The target was acyloxyacyl hydrolase from Rhodobacterales, possibly a single domain of it: MKRHLISLLACGLGLPGSALADSSVIGLTRDGTNRGSGIVAEYHWTGALAEGDRFTAGWATSVLADNNHNGFVGFGVSAEYQISGQNFIEASFMPGYYKEGDVDLGGHMHFRSTLGIGTNITDSAALSFAFSHISNGGLNDRNPGMDMVMLRLTRRY

The starting design was a 67-residue minibinder: FFSPTNVEGAYLAAKGKSKDGIKLLENELKRLLDDGDADDDDILETKKFLIAVRADHAISTAADALN

Structure prediction before any mutation:
Amino acid sequence: MKRHLISLLACGLGLPGSALADSSVIGLTRDGTNRGSGIVAEYHWTGALAEGDRFTAGWATSVLADNNHNGFVGFGVSAEYQISGQNFIEASFMPGYYKEGDVDLGGHMHFRSTLGIGTNITDSAALSFAFSHISNGGLNDRNPGMDMVMLRLTRRY
Amino acid sequence: FFSPTNVEGAYLAAKGKSKDGIKLLENELKRLLDDGDADDDDILETKKFLIAVRADHAISTAADALN
């Protein structure tokens, strides 16, 4: 039952097919330097790369848009570690495409790194707080980067 | 970084009380708009939280319907 729902969601989003457990994220972002406020949406193939007692790693995709008209779309990897039955750490790394709005970050190819801590609110929902950084990794001499904090609502299917 | 009221709205959504979270965020937005001294950044933040919780509710409702 859950595998059919997960497969349907992955197929419906046009993402690489998997029958593994999935999750989604809707989040809010703040970029204090540029007075940015944005929304992020992600889909995770949780466990597709690794699955252990307290640890999962998988593929992930993400889109982000903010009030400064900047955008980012990425695809990469994410991992989650359950510190306890309730609290967890999350991390992700997503190569992707940066669409310049009001903030010039030096080119389109960028990489987003995210590190957060969160809590499982129910068996299927979690809330987390994260720090994220977008950088072109030196692919362009101009690389000011963007730092964000995020509040993330995760649903696990 | 984030208003406690707005975080409470997201927390209600995570608990499966999305309609209560949406109502709390709608009331907070109304309070800010009625306040002549409200910061535009606070209004924008509350609007973004409301969009996010509404989107999460819609996605969750659709997922349940497909089950």

The site lay mostly on the target's strands, where hydrophobic residues such as Leu28, Ile39, Ile121, Leu151 and Leu153 were accompanied by Arg30, Arg35 and Arg155. The binder met it with its N-terminal loop and its first and third helices. All structures and binding effects here were computed, not measured. Each mutant was built on, and compared with, the best design so far, called the incumbent.

## Mutant 1

Ala52 to Trp with Asn67 to Ile gave a much weaker predicted binder, with no reliable docking. The binder's Ala52, in helix 3, had rested against target Leu28, and its terminal Asn67 against target Met1. Tryptophan may have been too bulky for an alanine's space, though neither edit was tested alone.

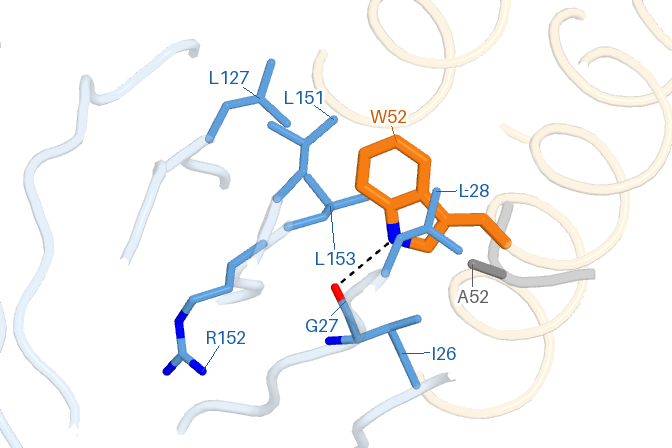
Ala52 to Trp near target Ile26, Leu28 and Leu151, with the old side chain gray, the new one orange and target residues blue. Each close-up shows one of several predicted models, with close polar atoms joined by dashes; a bond that most other predictions lack is treated as absent in the text.

## Mutant 2

Lys48 to Gly made the modelled binder far less sticky, and its placement became uncertain. The lysine, in helix 3, had lain against target Ile39. Glycine offers no side chain for that contact and also tends to destabilize helices, so either loss could have mattered.

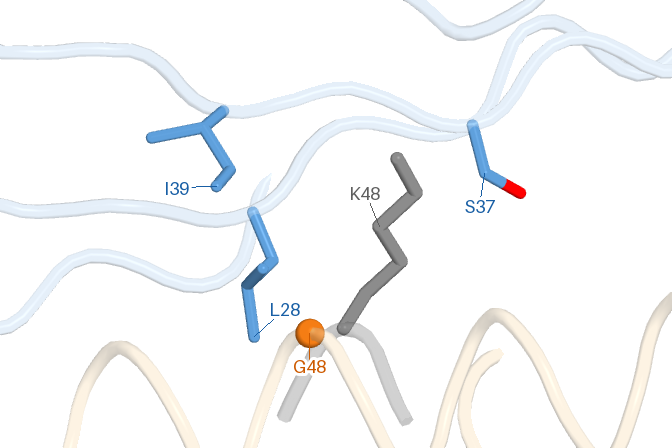
Lys48 to Gly beside target Leu28, Ser37 and Ile39.

## Mutant 3

Asp20 to Glu seemed to help predicted binding. Neither residue, in helix 2, kept steady contact with the target, so the interface did not explain the gain. Glutamate's greater helix preference may have steadied the binder. This mutant became the incumbent.

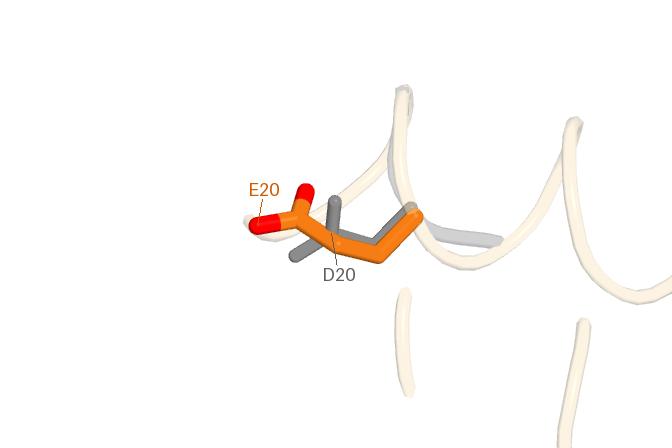
Asp20 to Glu, with no target residue close enough to draw.

## Mutant 4

Leu44 to His with Asp56 to His produced much looser computed binding and no dependable pose. In helix 3, Leu44 had touched target Ser37 and Asn67, while Asp56 had met target Leu153 and formed a salt bridge with target Arg155. The pair gave up both an aliphatic side chain and a negative charge, and their effects could not be separated.

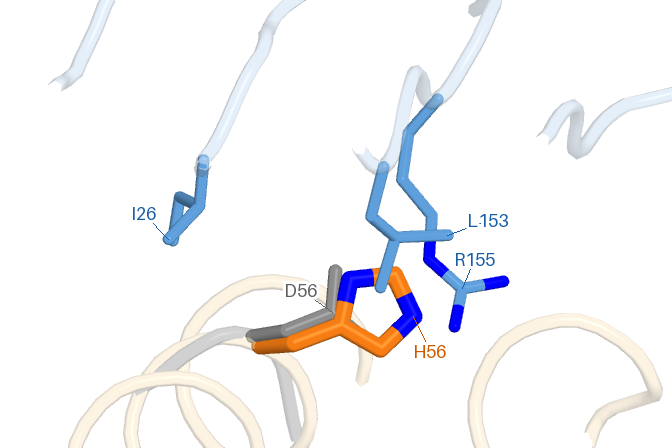
Asp56 to His, overlaid on the earlier pose, near target Ile26, Leu153 and Arg155.

## Mutant 5

Under Phe49 to Tyr with Ile59 to Ala, predicted binding was severely impaired, and no convincing complex emerged. These helix 3 residues had covered hydrophobic surface, Phe49 at target Leu28 and Leu151, and Ile59 at target Ile26. An added hydroxyl or a shortened side chain could each have spoiled that fit.

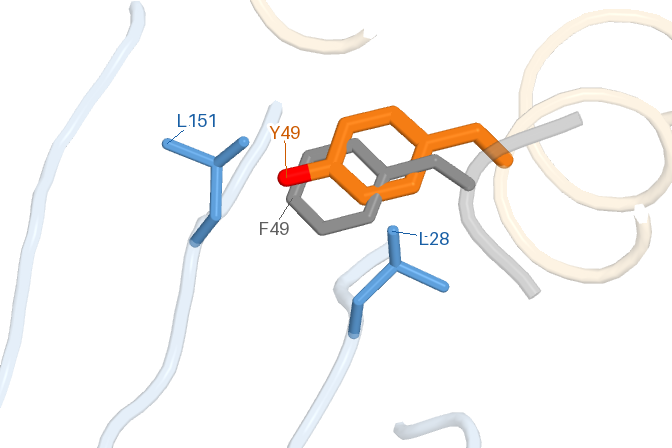
Phe49 to Tyr beside target Leu28 and Leu151.

## Mutant 6

With Tyr11 to Trp, predicted affinity decreased sharply. The larger ring, in helix 1, kept the contact with target Ile121 and also reached target Leu127, but the binder's Phe1 lost target Val149. These small shifts hardly explained so large a fall, and showed that an extra contact need not help.

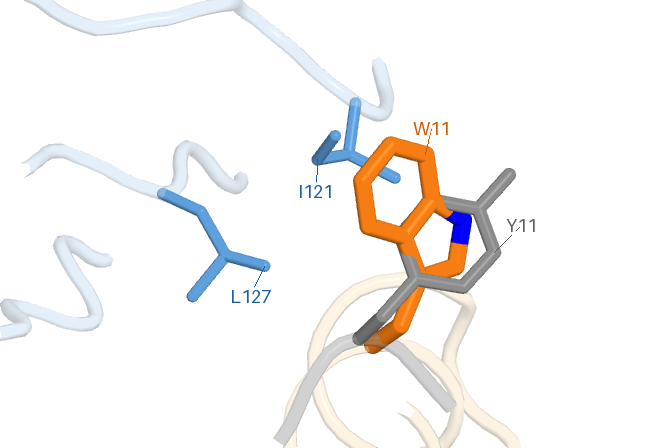
Tyr11 to Trp beside target Ile121 and Leu127.

## Mutant 7

Lys48 to Ile with Asn67 to Leu was predicted to bind far more weakly than the incumbent. The old contacts, with target Ile39 and Met1 respectively, gave way to an unresolved pose. Beta-branched isoleucine may have suited helix 3 poorly, but the terminal edit could also have been responsible.

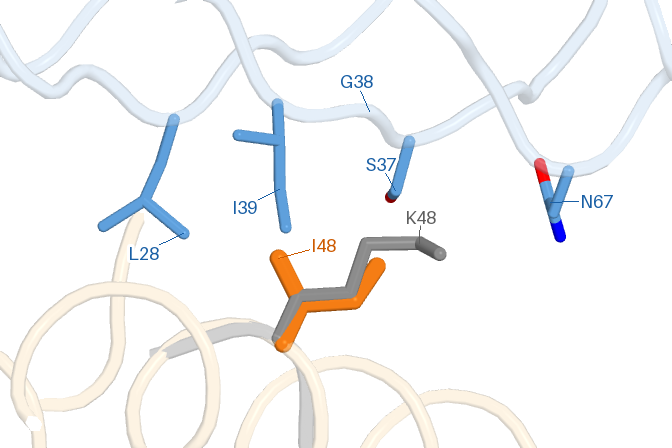
Lys48 to Ile near target Ser37, Gly38 and Ile39.

## Mutant 8

Phe2 to Tyr with Lys15 to Tyr left the binder much less sticky in the model, without a settled position. Phe2, in the N-terminal loop, had nestled among target Leu28, Arg30, Phe129, Val149, Met150 and Leu151. Lys15, in helix 1, had touched target Ile121. A hydroxyl in Phe2's largely nonpolar surroundings was a plausible but unproven cause.

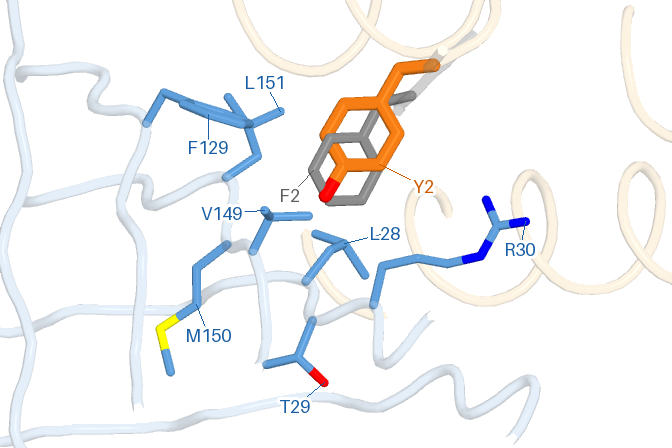
Phe2 to Tyr, overlaid on the earlier pose, among target Leu28, Phe129, Val149 and Leu151.

## Mutant 9

Lys48 to Gly with Asn67 to Gln appeared to hurt predicted binding badly. No trustworthy pose remained to replace the contacts with target Ile39 and Met1. The result echoed mutant 2, and lengthening the binder's terminal amide brought no evident rescue.

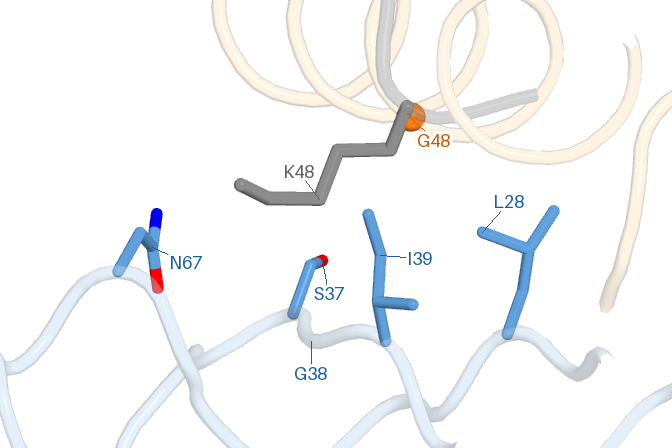
Lys48 to Gly near target Leu28, Ser37 and Ile39.

## Mutant 10

Asp39 to Gly produced looser predicted binding. This binder loop position had no steady target contact before or after, and the binder's Tyr11 even gained target Leu127. The contacts therefore did not explain the loss. Glycine may have loosened the loop leading into helix 3.

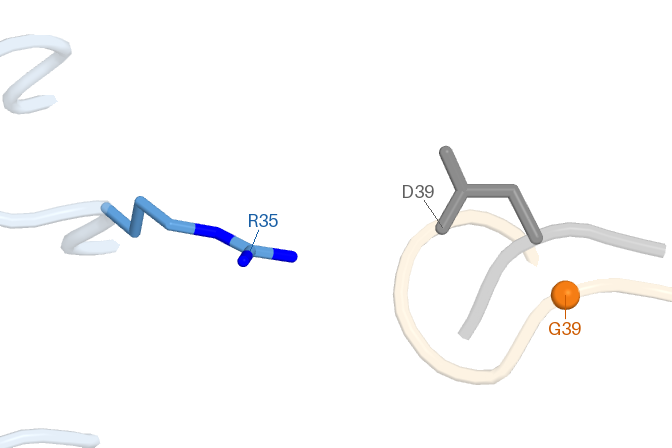
Asp39 to Gly, with target Arg35 nearby.

## Mutant 11

Modelled binding under Val7 to Phe with Asp56 to Gln was heavily impaired, and the docking was unreliable. Val7, in helix 1, had sat against target Leu151, where a ring might have been crowded. Glutamine lacked the charge for Asp56's salt bridge to target Arg155. Neither explanation was tested separately.

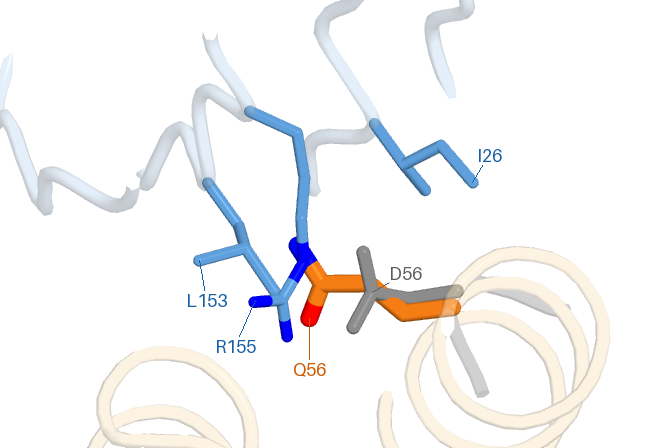
Asp56 to Gln, overlaid on the earlier pose, near target Ile26, Leu153 and Arg155.

## Mutant 12

With Phe1 to His and Ala52 to Val, computed affinity fell steeply, leaving no credible pose. In the starting design, Phe1 had touched target Phe129 and Val149, nonpolar partners less suited to histidine. Valine added bulk where Ala52 faced target Leu28. As in mutant 1, crowding was possible, but a second edit clouded the reading.

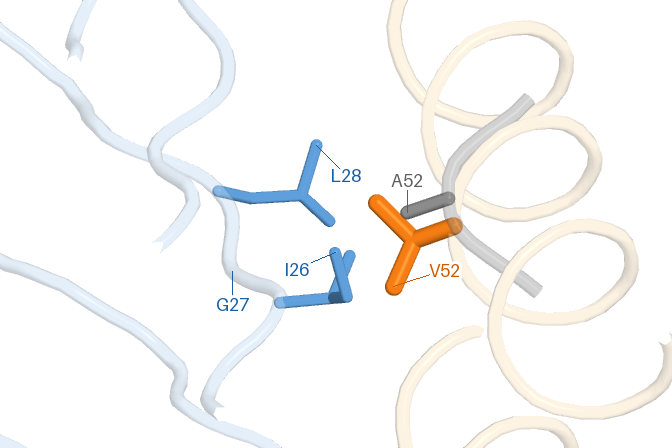
Ala52 to Val beside target Ile26, Gly27 and Leu28.

## Mutant 13

Lys48 to Leu with Ala63 to Val gave a stronger predicted binder. Leu48 kept target Ile39 and added target Ser37 and Gly38. Val63, late in helix 3, retained alanine's contact with target Tyr157, and the binder's Tyr11 gained target Leu127. Fuller nonpolar packing plausibly helped, though this comparison could not divide the credit. Both edits entered the incumbent.

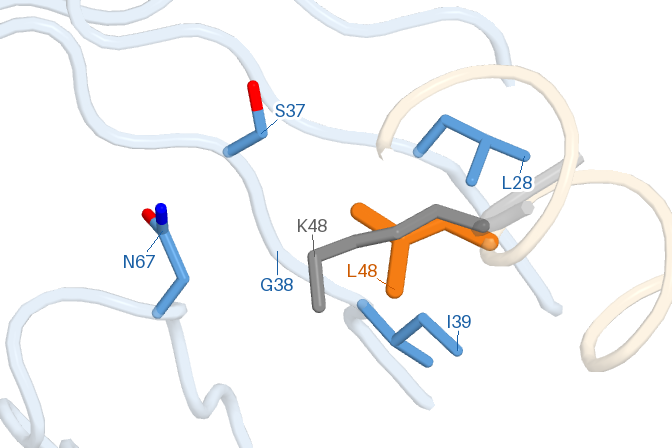
Lys48 to Leu beside target Ser37, Gly38 and Ile39.

## Mutant 14

Leu48 to Gln with Phe49 to Tyr rendered the binder less sticky in the prediction. Gln48 hydrogen-bonded to the backbone of target Ser37 but lost target Gly38 and Ile39, while Tyr49 kept target Leu28 and Leu151. The binder's Phe2 lost target Leu28, Val149 and Met150, and its Phe1 picked up Leu28 and Met150. The new hydrogen bond apparently did not repay the disturbed packing.

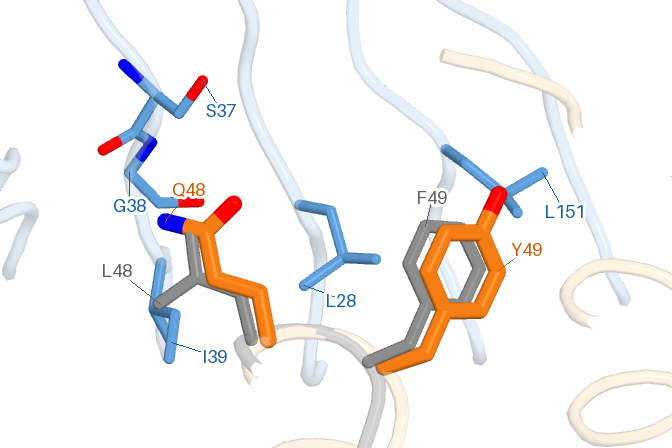
Leu48 to Gln and Phe49 to Tyr near target Leu28, Ser37, Ile39 and Leu151.

## Mutant 15

Asp56 to Phe seemed about neutral for predicted binding, and the incumbent stayed. The binder docked differently, however. Where aspartate had met target Leu153 and Arg155, phenylalanine lay against target Leu28, Thr29, Arg30, Ser37 and Leu151. A similar outcome thus concealed a different interface.

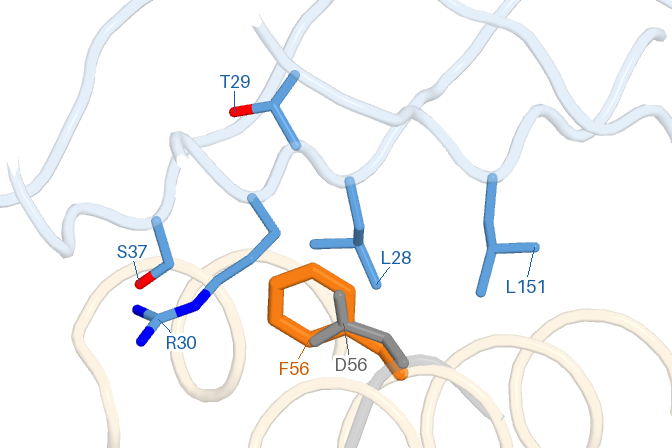
Asp56 to Phe, with the old binder overlaid on the new pose, near target Leu28, Arg30, Ser37 and Leu151.

## Mutant 16

Leu48 to Lys produced much looser modelled binding. Lysine kept target Ser37 and Ile39 but lost Gly38. The binder's Phe1 moved from target Arg30 to Phe129, and its Glu45 formed a salt bridge with that arginine. This reversal suggested that leucine's packing had mattered in mutant 13, at least with Asp56 present.

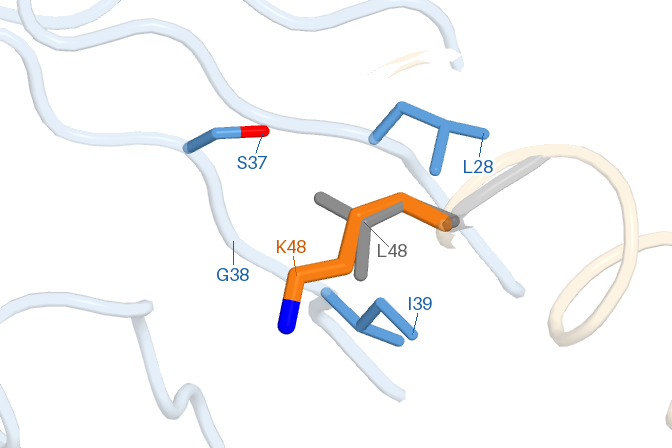
Leu48 to Lys beside target Ser37, Gly38 and Ile39.

## Mutant 17

Under Leu48 to Lys with Asp56 to Phe, predicted binding improved. Lys48 again touched target Ser37 and Ile39. Phe56 gave up the salt bridge but stayed in aspartate's neighborhood, against target Leu153, Thr154 and Arg155. The binder's Ala10, Ala55 and Ile59 gained target Leu153, Ile26 and Ser24 respectively, while its Phe1 lost target Arg30 and its Ala13 lost a backbone hydrogen bond to target Arg155.

Separately, these edits had been very harmful and neutral, so their effects depended on each other. Lys48 may have favored the pose in which the ring could cover leucine and lie along arginine. This mutant became the incumbent.

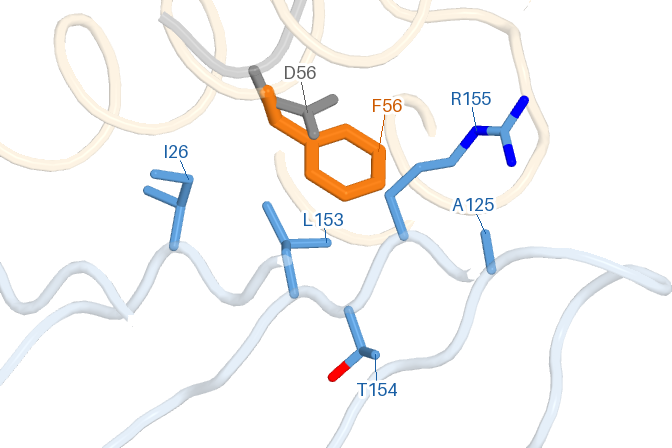
Asp56 to Phe beside target Leu153, Thr154 and Arg155.

## Mutant 18

With Ala14 to Ile, predicted affinity dropped greatly, and the binder had no well-defined placement. Ala14, in helix 1, had fitted against target Ile121. The branched replacement probably needed more room than that contact allowed.

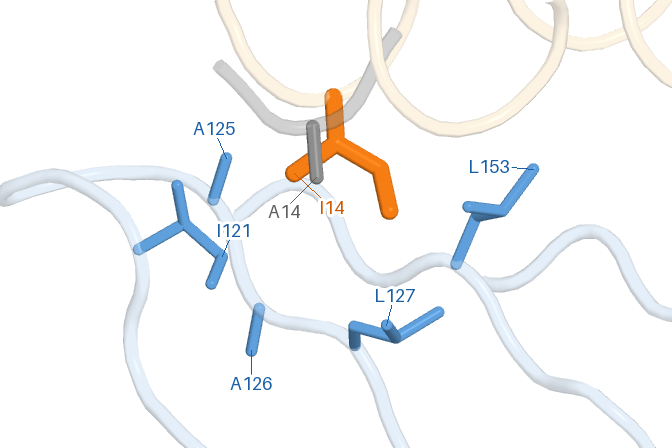
Ala14 to Ile near target Ile121, Ala125 and Leu127.

## The resulting design

The best design overall was mutant 17: FFSPTNVEGAYLAAKGKSKEGIKLLENELKRLLDDGDADDDDILETKKFLIAVRAFHAISTAVDALN

It carried Asp20 to Glu, Asp56 to Phe and Ala63 to Val, with Lys48 restored. Its predicted binding was far better than the start's, and its modelled interface was well defined.

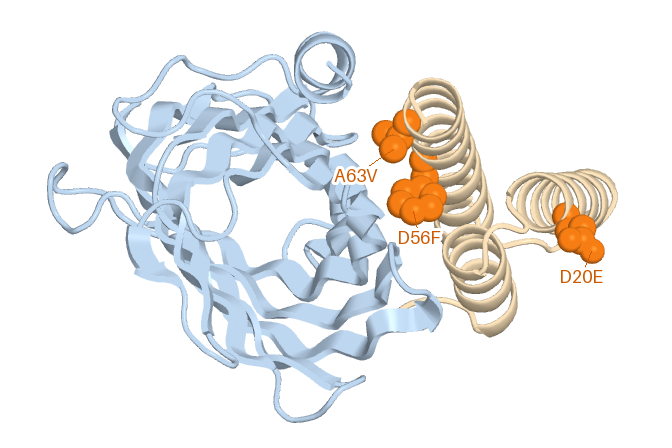
The final complex, with the target pale blue, the binder pale orange and side chains differing from the start as orange spheres.

## What the target wanted

The predictions favored a closely fitted, mostly hydrophobic face. Binder Phe2 and Phe49 covered target Leu28 and Leu151, with Phe2 also reaching Phe129 and Val149. Binder Val7 met target Leu151, while Tyr11, Ala14 and Lys15 gathered at target Ile121. Further along, binder Ile59 and Val63 covered target Ile26 and Tyr157. The binder's Asp41 and Asp64 supplied salt bridges to target Arg35 and Arg155.

Binder positions 48 and 56 were best chosen together. Position 48 favored a helix-friendly side chain reaching target Ile39: leucine alongside Asp56, but lysine alongside Phe56, the preferred pairing, whose ring lay on target Leu153 and Arg155.

The predictions disfavored glycine at binder positions 39 and 48, tryptophan at 11 and isoleucine at 14. Paired edits also argued, less conclusively, against enlarging the binder's Val7 or Ala52 and against making its Phe1, Phe2 or Phe49 more polar.